# Tuning a helical minibinder against an archaeal Tfx family protein

The surface covered by this binder was a mostly helical patch on a Tfx family DNA-binding protein from Archaea, where aliphatic and aromatic side chains lay among polar and charged ones. The binder, 68 residues long, rested two helices against it.

Target sequence: MARRKYGLLTEEQYEVLKLRIQGLTQKKIAEILKTSRENVAVVERRAKRNIRLAEETLKAYKELLAITKVEIKEGTHLVDVPRIVINAADKVGVKLKANFTRIYDEIRFKAGECVKGTHVVKPIVILIYKNGDVEVLKCY

Starting binder: MSKEEIKEIIEILKAILEPLIKIYDKLKEELKKNSSNKKRLREAIRALQYIMNAIFEILYILEKRLKQ

Folding the sequences together gives this model.
């Protein structure tokens, strides 16, 4: 089986995404690629679906690699996150390596849609690894 | 130190941490605005990170003591 250069993305899907990121409209991309705007829209939609599939696959694999995971419930104040993560790590005998601001920044970056102000509005999953590392999963 | 005293100190530290988080968010937002003060903003953010992380380390220690 030939190895795909762009993972799950076809060459056509990659090219369409590249041009969209550069700011070109689907109509302009269709002109460049000598195809219909409707075809560009289909290619883009499939490309985005493949990206979501790849993200979900990596999430599932990371959950298998983690020694435990903790869910930060809706309504949780972010100042309580250290206690929740510490409690989860203690249950499995793990000493945390990540500091608070590292976890906080990762929450804002990866799960920002799950936070409003200083409160969680959608559940956030934090993975704890055997070596003491933590990882915040993308929201949803 | 009793478990009740530990719980009280934890609540005080959380109360201190909350406004620091608000300040942290505000400073990071200012950094995004292409401010001419970027160097001083980074210095202030770094200092605040040290403070917040130190509070977290104390909370970590106290939470472990509470479970013993």
């Amino acid at each position: 089986m030939a190895r795909r250069k762009y993972g799950l993305l076809t060459e056509e899907q990659y090219e369409v995404l590249k041009l969209r990121i550069q700011g070109l409209t689907q109509k302009k991309i269709a002109e460049i690629l000598k195809t219909s705007r409707e075809n560009v829209a289909v290619v883009e939609r499939r490309a985005k679906r493949n990206i979501r599939l790849a993200e979900e696959t990596l999430k599932a694999y990371k959950e298998l690699l983690a020694i435990t995971k903790v869910e930060i419930k809706e309504g949780t104040h972010l100042v309580d996150v250290p206690r929740i993560v510490i409690n989860a790590a203690d249950k499995v005998g793990v000493k945390l390596k990540a500091n608070f601001t590292r976890i906080y920044d990762e929450i804002r970056f990866k799960a920002g849609e799950c936070v409003k102000g200083t409160h969680v509005v959608k559940p956030i999953v934090i993975l704890i690894y055997k070596n003491g590392d933590v990882e915040v999963l993308k929201c949803y | 130190m009793s478990k009740e005293e530990i719980k009280e100190i934890i609540e005080i530290l959380k109360a201190i941490l909350e406004p620091l988080i608000k300040i942290y968010d505000k400073l990071k937002e200012e950094l995004k605005k292409n401010s001419s003060n970027k160097k001083r903003l980074r210095e202030a953010i770094r200092a605040l990170q040290y403070i917040m992380n130190a509070i977290f380390e104390i909370l970590y220690i106290l939470e472990k003591r509470l479970k013993q």

Every structure and binding verdict here came from computation, not from experiment.

Binder helix 1 ran across target H77, V79, D80, F100, Y104, D105 and R108, while helix 2 covered P82, R83, I86, N87 and N99 to T101. Throughout, residues numbered 68 or lower are the binder's and higher ones are the target's. Each design was made from and compared with the baseline, meaning the best design up to that point.

## Design 1: Y24F + Y60H

On helix 1, Y24 lay against target Y104 and hydrogen-bonded to D105; on helix 2, Y60 rested on I86. Replacing both tyrosines made predicted binding weaker. F24 still packed there, adding T101, but had no hydroxyl to offer D105, and H60 only grazed the target. Either loss could have been responsible.

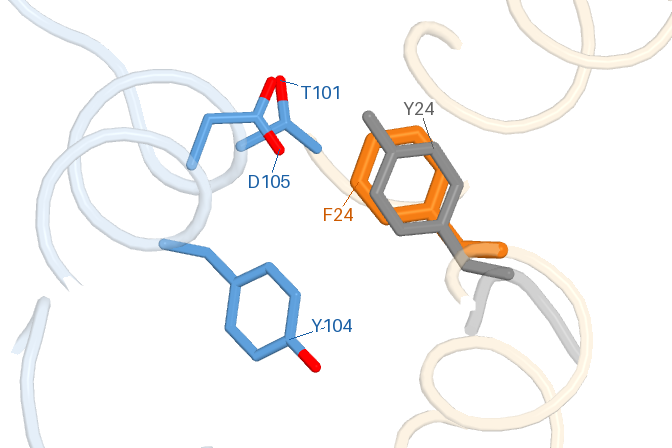
Y24F beside target T101, Y104 and D105, with the old side chain in gray, the new one in orange and target residues in blue. Only one of the repeated predictions is pictured each time, with dashes for its possible hydrogen bonds; the text follows the consensus of the predictions, so the two can differ.

## Design 2: K28R + N53H

K28 formed a salt bridge with target D105, while N53 on helix 2 hydrogen-bonded to T101 and the backbone of F100 and T101. This design was expected to be a far weaker binder, and it could not be placed reliably on the target. Since arginine preserves the charge, the likelier culprit was a histidine ring fitting poorly against that backbone.

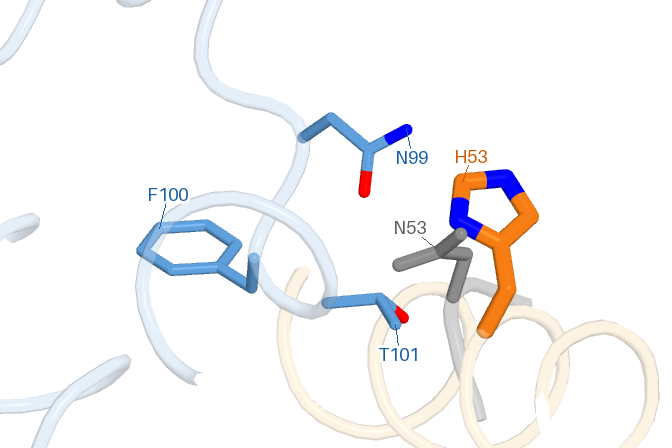
N53H near target N99, F100 and T101.

## Design 3: L17F + K22R + D25G + E63M

L17 sat on target V79 and F100, K22 brushed T118, D25 bonded to Y104 and R108, and E63 leaned on R83. The combination underperformed in silico, with no dependable binding geometry. Glycine cannot make aspartate's salt bridge and tends to loosen helices, though its share of the loss was unknown.

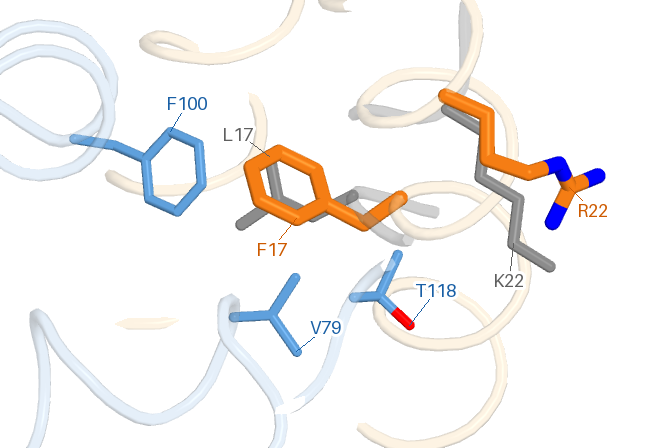
L17F and K22R with target V79, F100 and T118.

## Design 4: K22Q + N53T

K22 only skimmed target T118, whereas N53 bonded directly to the target backbone. Predicted binding was much weaker, and the binder's placement was uncertain. Threonine is short and branched, so it may have failed to reach asparagine's partners.

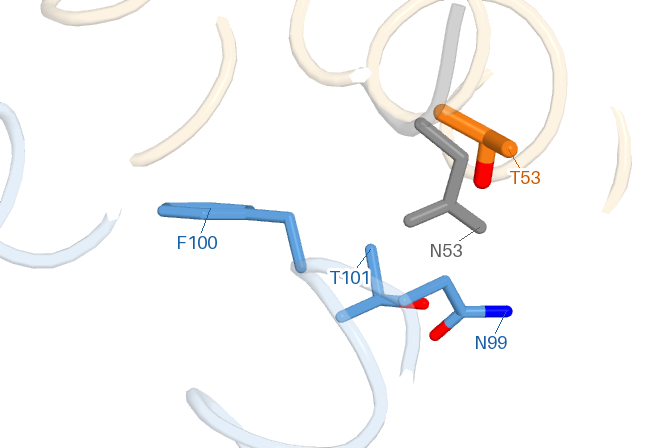
N53T, laid onto the baseline pose, with target N99, F100 and T101.

## Design 5: L17I + E18R + Y24F + E63K

L17 touched target V79 and F100, E18 and Y24 hydrogen-bonded to H77 and D105 respectively, and E63 contacted R83. The set was computed to be strongly unfavorable and gave no trustworthy complex. The charge reversals were plausible suspects, particularly a lysine near the positive R83.

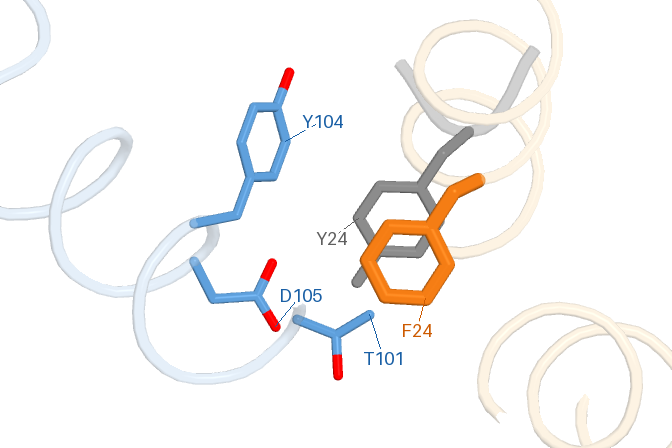
Y24F alongside target T101, Y104 and D105.

## Design 6: K14R

K14 on helix 1 lay against target V79 and paired with D80, but also sat close to the like-charged R83. Arginine outperformed lysine in silico, and K14R entered the baseline. R14 kept the V79 contact and the salt bridge without the close approach to R83, which suggested relief of electrostatic repulsion.

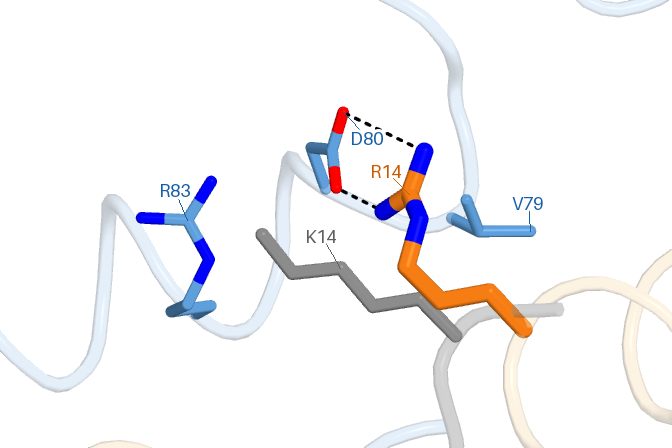
K14R among target V79, D80 and R83.

## Design 7: F56M

F56 on helix 2 nestled against target P82, I86 and F100. With methionine, predicted binding was about the same, so the baseline kept phenylalanine. M56 held P82 and F100 but gave up I86; a flexible hydrophobic chain apparently did much of the ring's job.

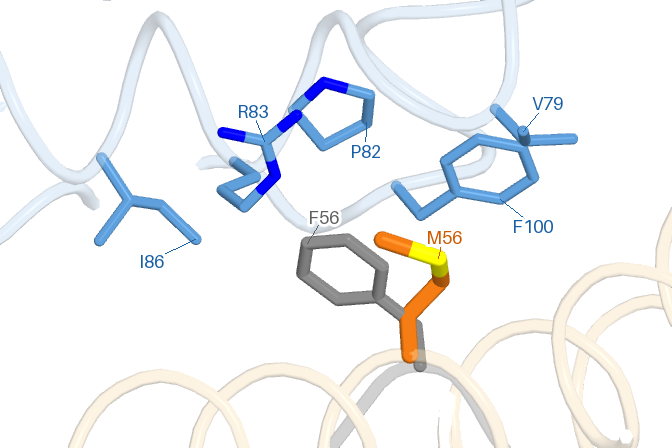
F56M facing target V79, P82, R83, I86 and F100.

## Design 8: Q49I + F56W

Q49 on helix 2 touched target T101, and F56 occupied the hydrophobic patch at P82, I86 and F100. The result was expected to be a stronger binder, and both changes were carried forward.

I49 stayed on T101, while W56 kept the old partners and reached L96, N99 and I103. Binder K22 and L59 also settled onto T118 and P82. The larger indole probably filled the patch more completely, although its effect was not separated from that of Q49I.

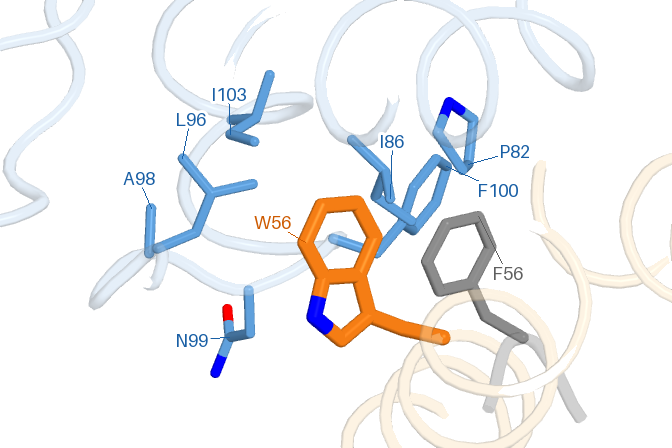
F56W with target P82, I86, L96, N99, F100 and I103.

## Design 9: L17R + Y24R + I49L + N53Y

L17 covered target V79 and F100, Y24 engaged Y104 and D105, I49 met T101, and N53 held the neighboring backbone. This design underperformed by a wide margin in silico and adopted a different pose. R17 had no lasting contact, R24 moved to H77, L49 to Y104 and T118, and Y53 bonded to the L78 backbone. Charge at a hydrophobic site and bulk at position 53 may have ruled out the original arrangement.

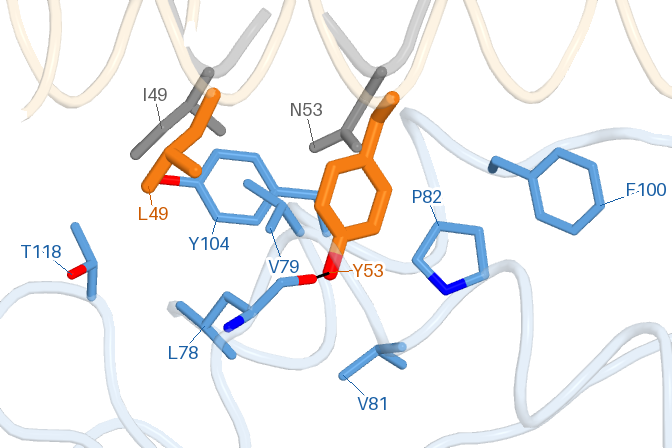
N53Y and I49L near target L78, P82, F100, Y104 and T118, with the old binder laid onto the new pose.

## Design 10: N53E + W56R + E63H + K67E

Along helix 2, N53 bonded to target F100 and T101, W56 filled the hydrophobic patch, E63 touched R83 and K67 grazed N87. Predicted binding was far weaker. R56 lost L96, N99 and I103, and E53 kept the F100 backbone bond but let go of T101. H63 bonded to R83, and E67 remained peripheral. Putting a charge in the indole's place seemed the likeliest cost.

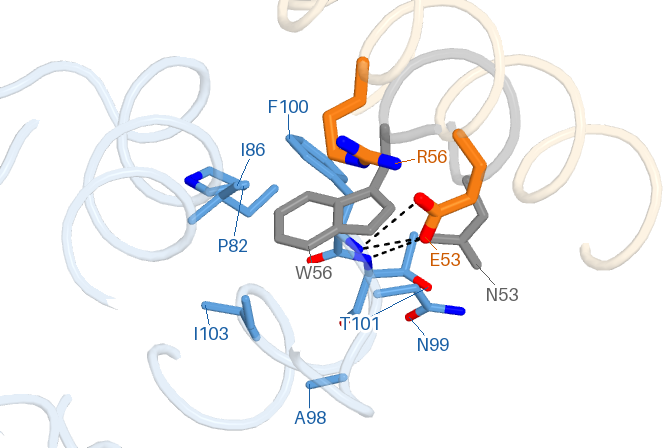
W56R and N53E with target P82, I86, N99, F100, T101 and I103.

## Design 11: L17I + E18V + Y60M + E63Q

L17 contacted target V79 and F100, E18 bonded to H77, Y60 lay on I86 and bonded to the L96 backbone, and E63 met R83. These changes were computed to be unfavorable. I17 kept its partners and M60 rested on R83 and I86, but V18 and Q63 scarcely reached the target. The missing hydrogen bonds at 18 and 60 offered a reasonable explanation.

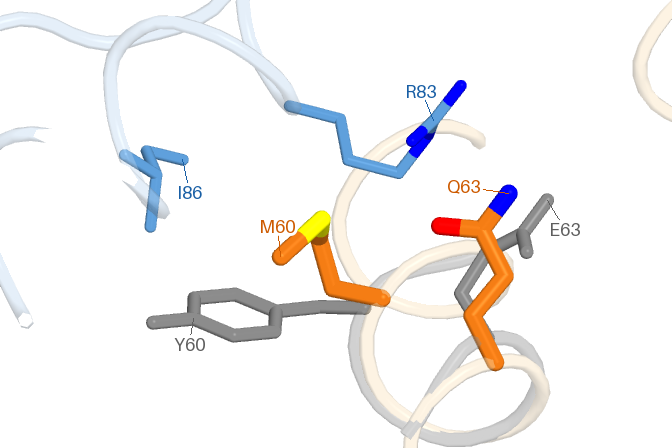
Y60M and E63Q beside target R83 and I86, with the old binder laid onto the new pose.

## Design 12: R14D + E18L + D25N + Y60A

R14 and D25 formed salt bridges with target D80 and R108, while E18 and Y60 hydrogen-bonded to H77 and the L96 backbone. The variant was expected to be a much weaker binder, and no convincing pose emerged. It probably removed too much polar pairing at once, besides putting an acid near D80.

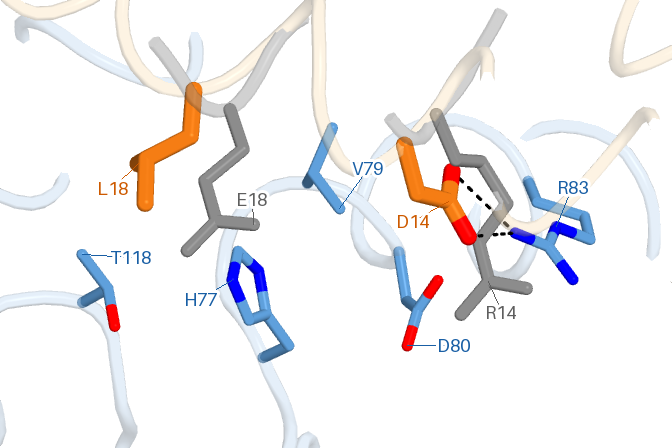
R14D and E18L with target H77, V79, D80, R83 and T118.

## Design 13: R14K + E18L + I21P + E63Q

R14 paired with target D80, E18 bonded to H77, I21 sat on F100 and Y104, and E63 touched R83. The design underperformed heavily in silico. K14 lost the salt bridge and came close to R83, and L18 touched H77 without bonding. P21 and Q63 still packed against the target, but proline may have added strain within helix 1.

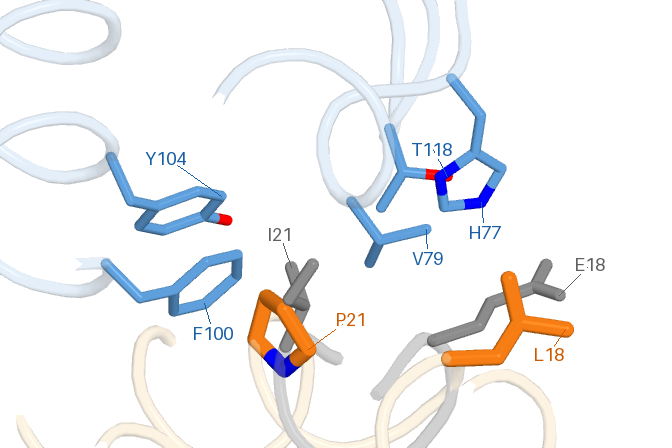
I21P and E18L against target H77, V79, F100, Y104 and T118.

## Design 14: I21A + D25S + N53G + Y60R

I21 and D25 both met target Y104, N53 bonded to F100 and T101, and Y60 covered I86 and L96. The changes were computed to be highly unfavorable, leaving the binding mode unresolved. Shortening interface side chains on both helices presumably stripped away packing and hydrogen bonds together.

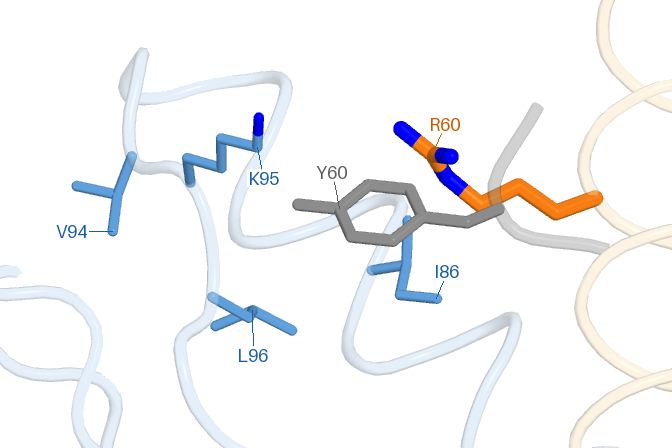
Y60R near target I86, V94, K95 and L96.

## Design 15: N53E + Y60T

N53 held the target backbone at F100 and T101, and Y60 held it at L96. Predicted binding was essentially unchanged, and the baseline stood.

In a shifted pose, E53 reproduced asparagine's hydrogen bonds, plausibly because a carboxylate accepts them well from backbone amides. T60 made only glancing contact, and L17 and I21 left F100, but W56 gained a bond to the V79 backbone. Gains and losses appeared to cancel.

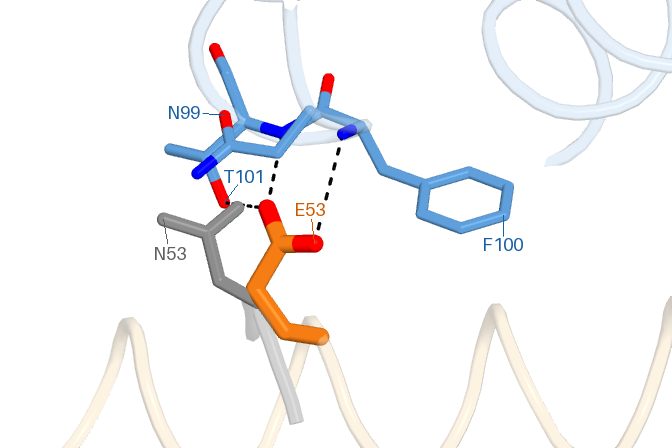
N53E beside target N99, F100 and T101.

## Design 16: R14K + W56H

R14 contacted target V79 and D80, and W56 spanned the hydrophobic patch. This pair was expected to give a weaker binder. K14 kept the salt bridge but again approached R83. H56 bonded to the R83 backbone yet packed only against F100, and binder Y60 lost L96. Renewed repulsion and a smaller, more polar ring could both have contributed.

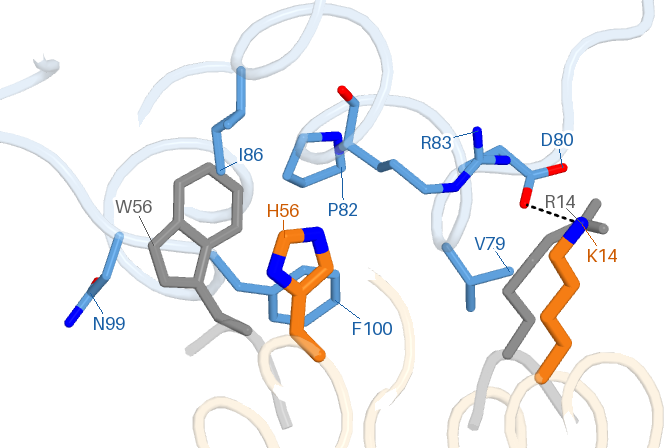
W56H and R14K with target V79, D80, P82, R83, I86 and F100.

## Design 17: L17I + I49L

L17 lay on target V79 and F100, and I49 on T101. Exchanging each for its isomer made predicted binding far weaker. L49 retained T101, but I17 kept only V79, and binder I21 and M52 also slipped off F100 as W56 and E57 found new contacts. Altered branching may have disturbed the fit, but the contacts did not explain so large a drop.

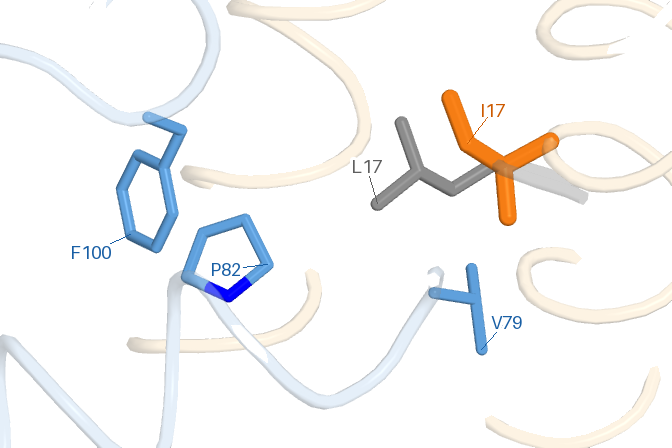
L17I next to target V79, P82 and F100.

## Design 18: K22I + K33N + I49R + N53E

K22 rested on target T118, K33 had no persistent target contact, I49 touched T101, and N53 bonded to F100 and T101. The combination outperformed the baseline in silico, and all four changes were kept.

R49 stayed on T101 and added a salt bridge to D105, while E53 preserved the backbone bonds. I22 remained on T118 and N33 stayed out of the interface. Binder E18 and W56 gained hydrogen bonds to T118 and the V79 backbone, although L17, I21 and M52 left F100. The new charge pair was an attractive explanation, but no design isolated it.

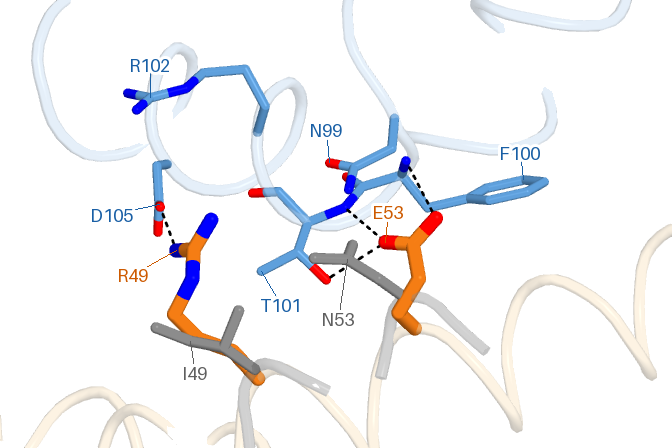
N53E and I49R with target N99, F100, T101, R102 and D105.

## Design 19: E18F + Y24P + R49K + E53Q

E18 bonded to target H77 and T118, Y24 and R49 both engaged D105, and E53 held the F100 and T101 backbone. The set was computed to be very unfavorable, with no reliable placement. Lost hydrogen bonds at 18 and 24, plus proline inside a helix, were likely causes, so little could be inferred about the two milder changes.

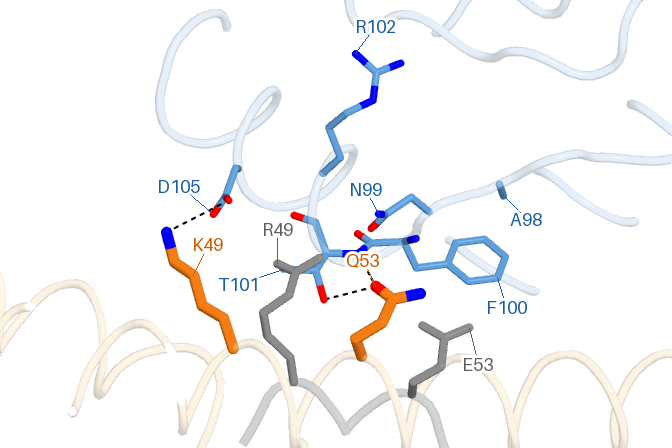
E53Q and R49K near target N99, F100, T101, R102 and D105.

## The resulting binder

Design 18 was the best overall, and was expected to be a far stronger binder than the start. It carried K14R + K22I + K33N + Q49R + N53E + F56W, and its interface was predicted with confidence.

Final sequence: MSKEEIKEIIEILRAILEPLIIIYDKLKEELKNNSSNKKRLREAIRALRYIMEAIWEILYILEKRLKQ

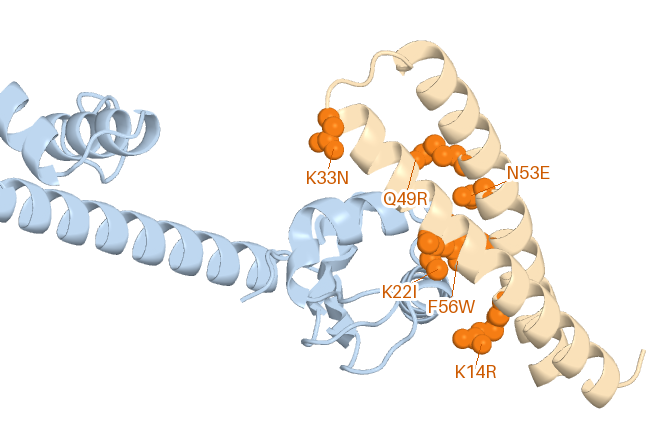
The whole final complex, with the target in pale blue, the binder in pale orange and side chains that differ from the start as orange spheres.

## What this target wants from a binder

On helix 2, the predictions favored a large hydrophobic residue at binder position 56, facing target P82 and F100. Methionine matched phenylalanine, and the best design had tryptophan. Position 53 suited a hydrogen-bond acceptor able to reach the F100 and T101 backbone, with asparagine and glutamate both serving. Arginine at 49 reached D105, while binder Y60 covered I86 and E63 and K64 paired with target R83 and D90.

On helix 1, they favored arginine over lysine at 14, opposite D80. The best design kept aliphatic L17 and I21 over V79, along with a polar network: E18 to H77 and T118, Y24 and K28 to D105, and D25 to Y104 and R108.

The predictions disfavored designs with proline or glycine in the interface helices, charged or polar residues at 56, rings or very short side chains at 53, or replacements for L17, E18, Y24 or D25. Those changes always came with others, so the warnings apply more firmly to the combinations than to any single residue.